Student: The target is L-2,4-diaminobutyric acid acetyltransferase from Pseudomonadota. What site does our 74-residue minibinder face?

Target: MTRAAIARAAAPPLAQEATHLFRTPRVTDGAAIHRLIAECPPLDLNAVYAYLLLCQHFSGTCVVAESPGGSIDGFVSAYVPPGQADRLFIWQVAVHERARGQRLARHMLHDLLRRPGLAAIRRLETTVGPDNHASRRTFIRLAADLGAHVAEQPFFGKQLFGQAEHDDEMLLSIGPFASTSR

Starting binder: SLKEILEFLLSDEERRKRAEKILKKVGKEEGISAETVEIFLENPDKLSPKDRKKLGFYAFLIYLFEKQIEEMKQ

Modelled complex:
Amino acid sequence: MTRAAIARAAAPPLAQEATHLFRTPRVTDGAAIHRLIAECPPLDLNAVYAYLLLCQHFSGTCVVAESPGGSIDGFVSAYVPPGQADRLFIWQVAVHERARGQRLARHMLHDLLRRPGLAAIRRLETTVGPDNHASRRTFIRLAADLGAHVAEQPFFGKQLFGQAEHDDEMLLSIGPFASTSR
Amino acid sequence: SLKEILEFLLSDEERRKRAEKILKKVGKEEGISAETVEIFLENPDKLSPKDRKKLGFYAFLIYLFEKQIEEMKQ
């Protein structure tokens, strides 16, 4: 067994203090979020205005990680699917390369699930590509933190955008879990 | 589906006006003309797959927002 394989098996506890502030986005964050996504390939980059809409109208299901210096180093976008009030679908998770190794994705997801407005959430869903091992590991660790089961299945969801290149993506489902709202 | 999203967005005059305004604004940033946005709303299958995918994403965001408004009225 290589040193790298052993190191990947031993993750530090989440209880270590994060240096970042985890908060809802503000409309004034939209441009900084757009720049963050642009610097996080292979994430799809959308119009600046789309991030302004997310900050203005979806702030309750989105998170930013703000550094002590004021930079936006992380962003999670999510929504509650219409008619499925106990589910949270995670759209994008971005962490800047300069802030890697600080568990920002895991911290942001916990911050989101602790919100009083999301107390009814019992399941978390996201899509992962077959080769996105880092994203898959993050969500598996989150599930362990929540004491929840992880299921992975082929994603045959509706073709909202005509994204045929995503036909091989997997739906990762985490839950049920108890509310962690405080 | 995109068809269901657009049917919802176009079924109310004020919702359609808001959706069209937003789509034209994001389309301009993406280099997509106002005319192409109008074609998208009437018949998205006439667009290139690239333009349809981009405008489809923004239409979905608007759909989610409009659904929140509709649910608050109930």

Tutor: A largely hydrophobic patch around target Y49, F58, Y79 and W91, beside a loop running from D44 to A47. Binder helices 2 and 4 cover it. All structures and outcomes here come from a model's prediction of the interface, not from measurement.

Student: In binder helix 2, I22 rests on target Y49. What does I22K do?

Tutor: The mutant ranks about level, so the start remains our baseline. Lysine touches target Y49 and L53, its long carbon chain perhaps standing in for isoleucine.

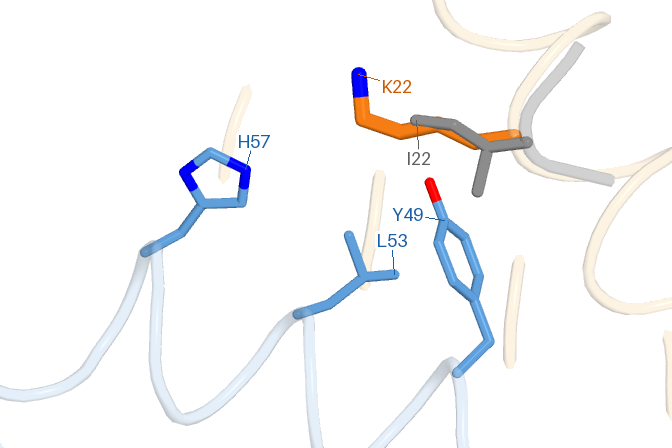
I22K near target Y49, L53 and H57, with the old side chain gray, the new one orange and target residues blue. Dashes in these pictures mark polar contacts in a single prediction; the text counts only contacts that most of the models share.

Student: A turn along, V26 sits against target A47 and Y49. How about V26G?

Tutor: Predicted affinity increases greatly, and this becomes the baseline. Glycine only grazes Y49. Binder E29 shifts from target A47 and V48 to Y49, binder E30 meets target N46, and binder K53 gains a salt bridge to target D44. Removing the side chain probably lets the binder settle better against the loop.

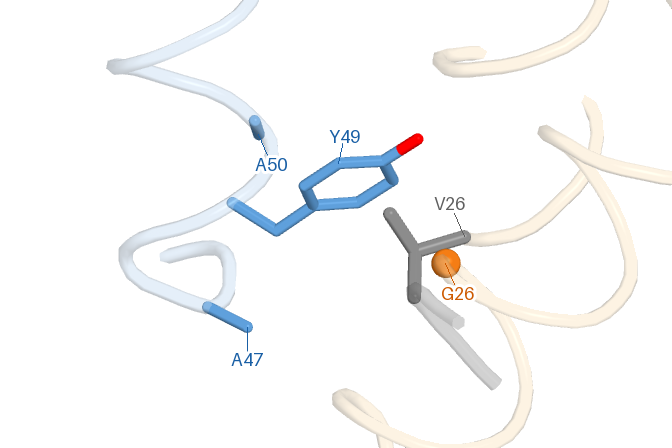
V26G beside target A47, Y49 and A50.

Student: In helix 4, F57 touches target M1, N46, A50 and W91, and F60 touches target Y79, W91, L160 and F161. What about F57L with F60Y?

Tutor: That mutant ranks worse. Leucine keeps N46 and W91 and trades M1 and A50 for F161, which the tyrosine loses. The added hydroxyl may suit these hydrophobic neighbours poorly, but either swap could be responsible.

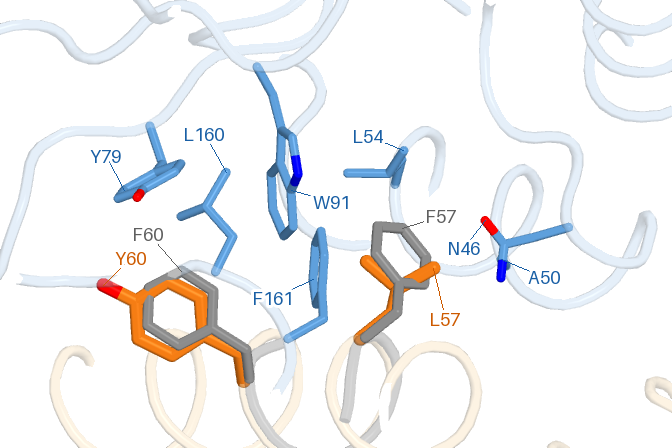
F57L and F60Y among target N46, Y79, W91, L160 and F161.

Student: Binder K53 forms salt bridges with target D44 and E165, while Y58 lies on target Y49, A50 and L53. And K53N with Y58W?

Tutor: It comes out far behind in the prediction, and the binder cannot be placed reliably. Asparagine lacks the charge for those bridges and tryptophan may be too bulky, though there are no dependable contacts to check this against.

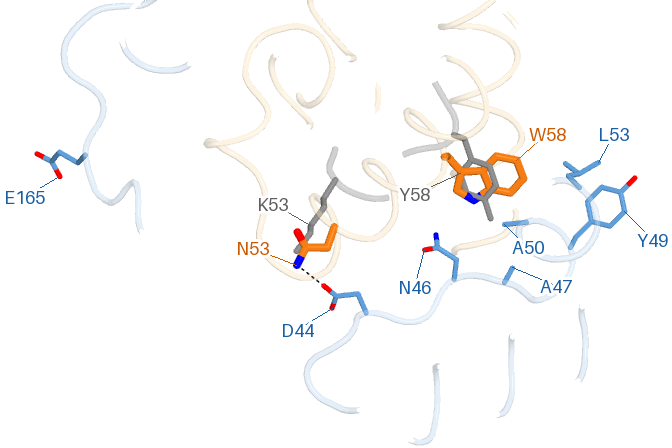
K53N and Y58W with target D44, Y49, A50, L53 and E165.

Student: Near the end of helix 4, E71 brushes target P82 and G83. Does E71D matter?

Tutor: Predicted affinity is essentially unchanged. The shorter aspartate makes no lasting contact, suggesting that this edge contributes little.

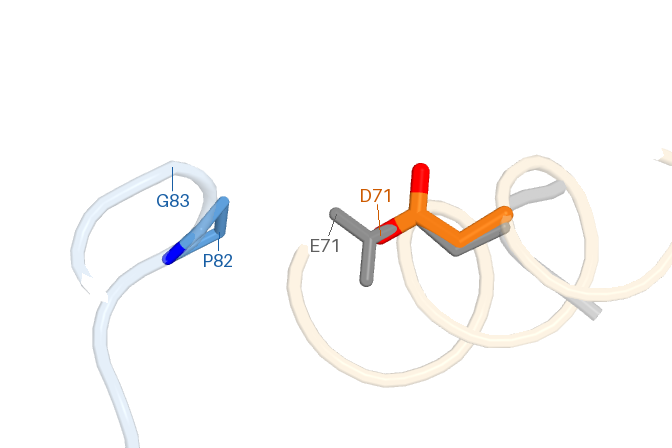
E71D near target P82 and G83.

Student: Binder I22 now only skims target Y49 and L53, and F57 still meets target M1, N46, A50 and W91. What of I22V with F57M?

Tutor: The ranking hardly moves. Valine touches Y49, methionine keeps all of phenylalanine's partners except M1, and binder K54 gains a hydrogen bond to target N46. Position 57 seems not to need a ring.

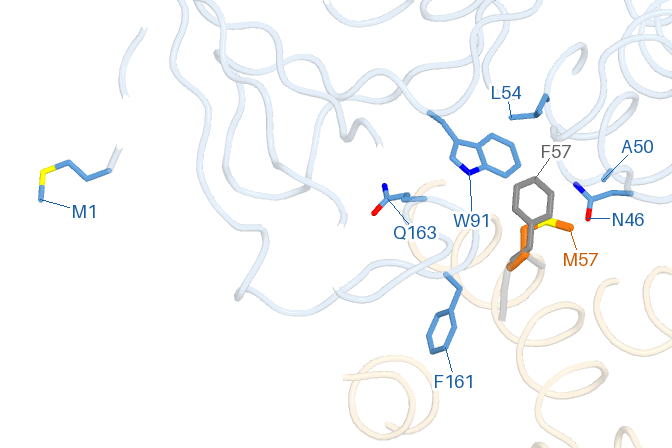
F57M among target M1, N46, A50 and W91.

Student: Binder K25 leans on target Y49, and F65 in helix 4 on target H57. How do K25Y and F65T fare together?

Tutor: They roughly tie with the baseline. Tyrosine stays on Y49, while threonine just reaches target H57 and F58. Both positions may be tolerant, unless the effects cancel.

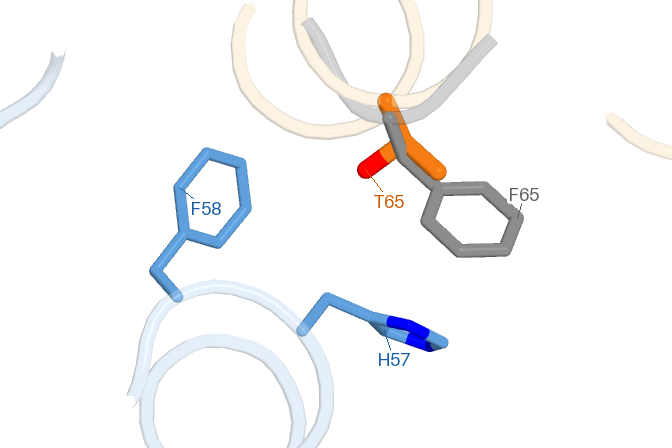
F65T beside target H57 and F58.

Student: In helix 1, I5 has faint contact with target L160. Suppose I5L accompanies K25R, at the position facing target Y49?

Tutor: The modelled interface is about as good as before. Leucine meets target F161, and arginine lies on Y49, presumably much as lysine does.

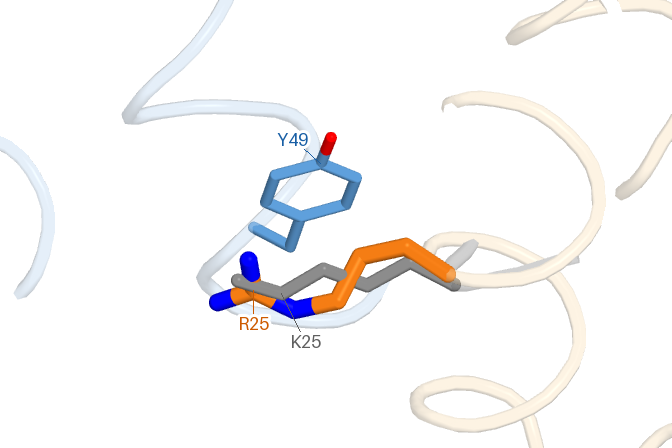
K25R next to target Y49.

Student: In helix 2, E30 nestles against the target loop, hydrogen bonding to N46 and the backbone of A47. What happens with E30M?

Tutor: Predicted affinity decreases sharply. Methionine touches A47 but makes neither bond, and binder K54 loses its hydrogen bond to the backbone of target L45. A new bond from binder E29 to the backbone of target Y49 does not compensate. Glutamate's carboxylate, a strong hydrogen bond acceptor, probably anchors the binder on this loop.

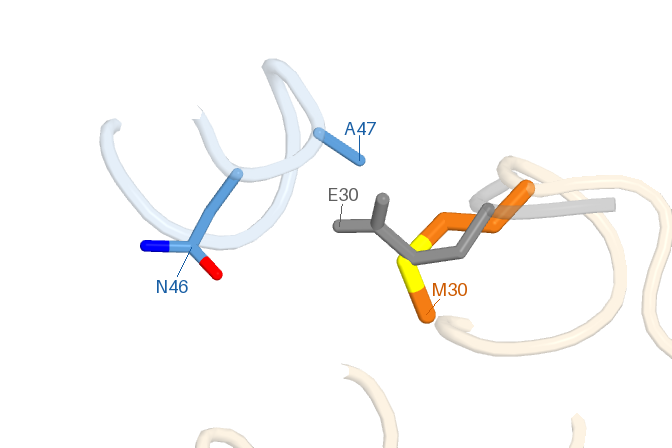
E30M beside target N46 and A47.

Student: Take binder F57, on target M1, N46, A50 and W91, and binder F65, on target H57. What do F57V and F65Y give?

Tutor: This mutant ranks better, so both swaps join V26G in the baseline. Valine keeps only N46 and W91, and tyrosine stays on H57. A smaller residue at 57 might ease crowding, but the contacts don't explain the gain, and neither swap can be credited alone.

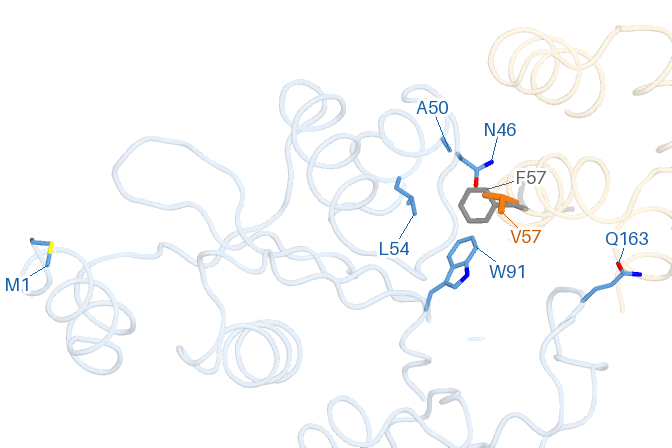
F57V among target M1, N46, A50 and W91.

Student: In this baseline, binder I22 rests on target Y49. What does I22V do by itself?

Tutor: Predicted affinity holds steady. Valine also reaches Y49, so isoleucine's extra carbon appears dispensable.

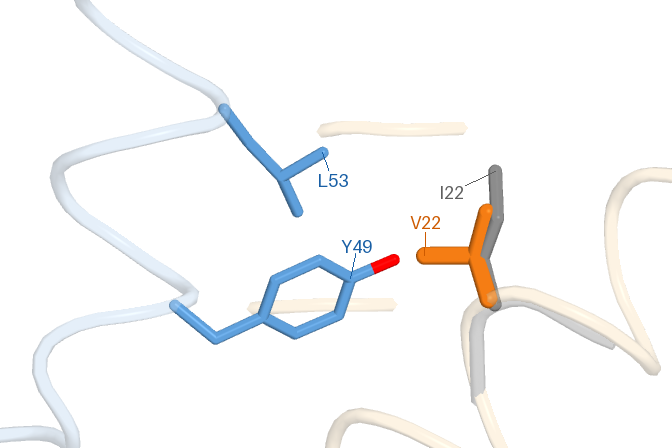
I22V near target Y49 and L53.

Student: Binder Y58 covers target Y49, A50 and L53, whereas I62, a turn along helix 4, has no stable target partner. How about Y58L with I62M?

Tutor: It comes out about even. Leucine touches target A47, Y49 and A50, and methionine finds no regular partner. Binder E30 loses target N46 but gains a bond to the backbone of target V48. An aliphatic side chain apparently serves at 58.

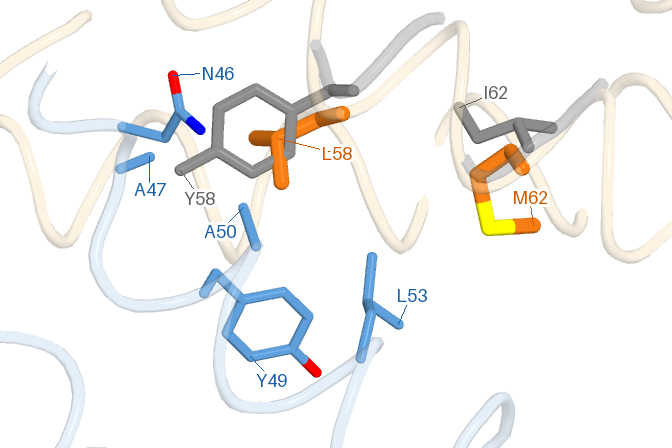
Y58L and I62M with target A47, Y49, A50 and L53.

Student: Binder E30 bonds to target N46 and A47, and V57 touches target N46 and W91. What follows from E30Q with V57M?

Tutor: The modelled interface deteriorates greatly. Glutamine touches A47 without either hydrogen bond, and methionine keeps only W91. Binder K53 loses its salt bridge to target D44, and binder K54 its bond to target L45. Since an earlier mutant tolerates methionine at 57, the lost charge at 30 is the likelier cause, though it is not isolated.

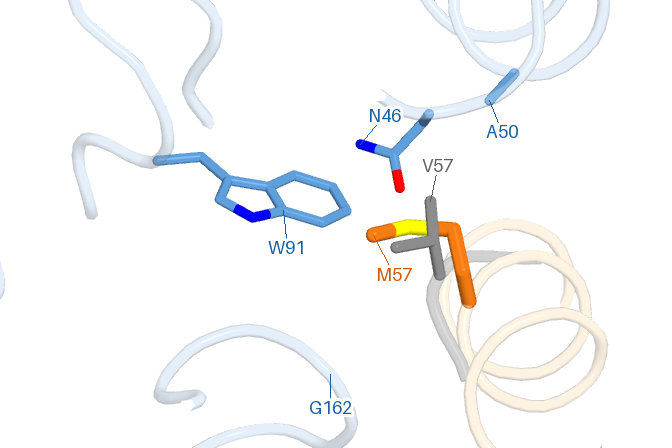
V57M near target N46, A50 and W91.

Student: And K25E with E30N, where the lysine lies on target Y49 and the glutamate bonds to the target loop?

Tutor: That ranks far worse. The new E25 stays on Y49, but N30 scarcely reaches target A47 and makes neither hydrogen bond. Binder K54 again lets go of target L45. Asparagine is shorter and uncharged, which probably undoes the anchor, although the charge reversal at 25 may contribute.

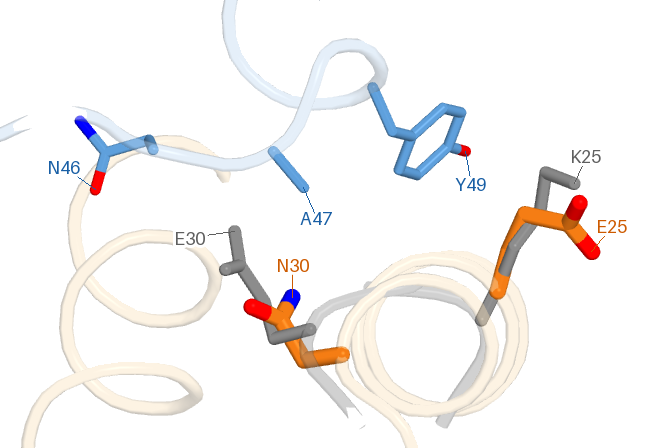
K25E and E30N beside target N46, A47 and Y49.

Student: Binder Y58 sits on target Y49, A50 and L53, and Y65 on target H57. What about Y58F with Y65H?

Tutor: There is little change in rank. Phenylalanine keeps those partners and adds target A47, while histidine stays on H57. Neither hydroxyl looks essential. Binder E30 loses target N46 here too, so its retained bond to the A47 backbone may matter more.

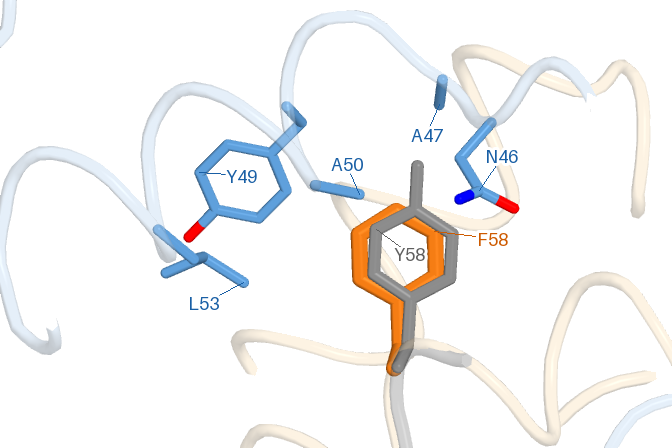
Y58F among target A47, Y49, A50 and L53.

Student: What if Y58L alone replaces that ring on target Y49, A50 and L53?

Tutor: Predicted affinity stays about the same. Leucine trades L53 for target A47, while binder I22 picks up L53 and binder L61 reaches A50. The neighbours seem to make up for the smaller side chain.

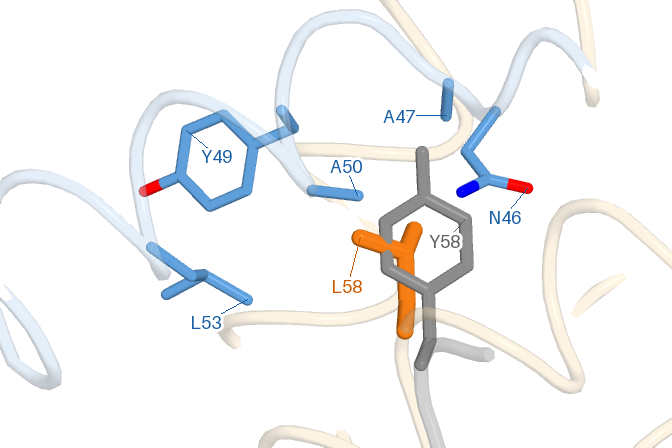
Y58L among target A47, Y49, A50 and L53.

Student: Which design comes out best overall?

Tutor: The one carrying V26G, F57V and F65Y. It ranks far better than the start, and its interface is predicted with confidence.

Final binder: SLKEILEFLLSDEERRKRAEKILKKGGKEEGISAETVEIFLENPDKLSPKDRKKLGVYAFLIYLYEKQIEEMKQ

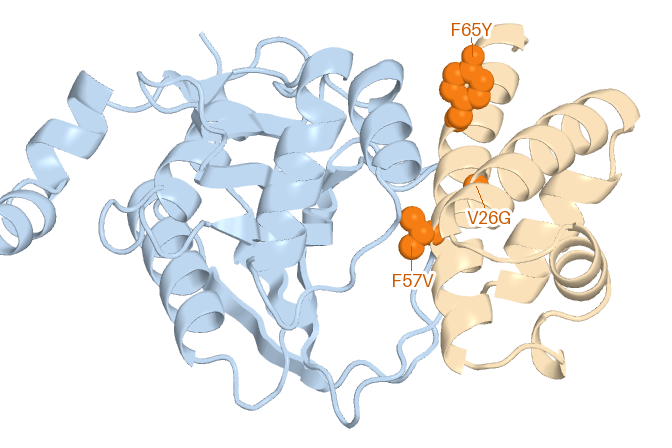
The final complex, with the target pale blue, the binder pale orange and side chains that differ from the start as orange spheres.

Student: So what does this target want from a binder?

Tutor: The predictions favor a polar grip on the target loop: binder E30 on the A47 backbone, binder K54 on the L45 backbone, and binder K53 paired with D44. They also favor glycine over valine at binder position 26, probably to leave room.

Along helix 4 they favor hydrophobic coverage, with V57, F60, L61 and L64 spread over target F58, Y79 and W91, although L61 and L64 are never varied. V57 and Y65 are preferred as a pair. Binder position 58 accepts tyrosine, phenylalanine or leucine, and positions 22 and 25 accept varied side chains that can lie on target Y49.

Above all, avoid replacing binder E30, since every mutant lacking it falls far behind in the prediction. The predictions also disfavor K53N with Y58W and, less strongly, F57L with F60Y.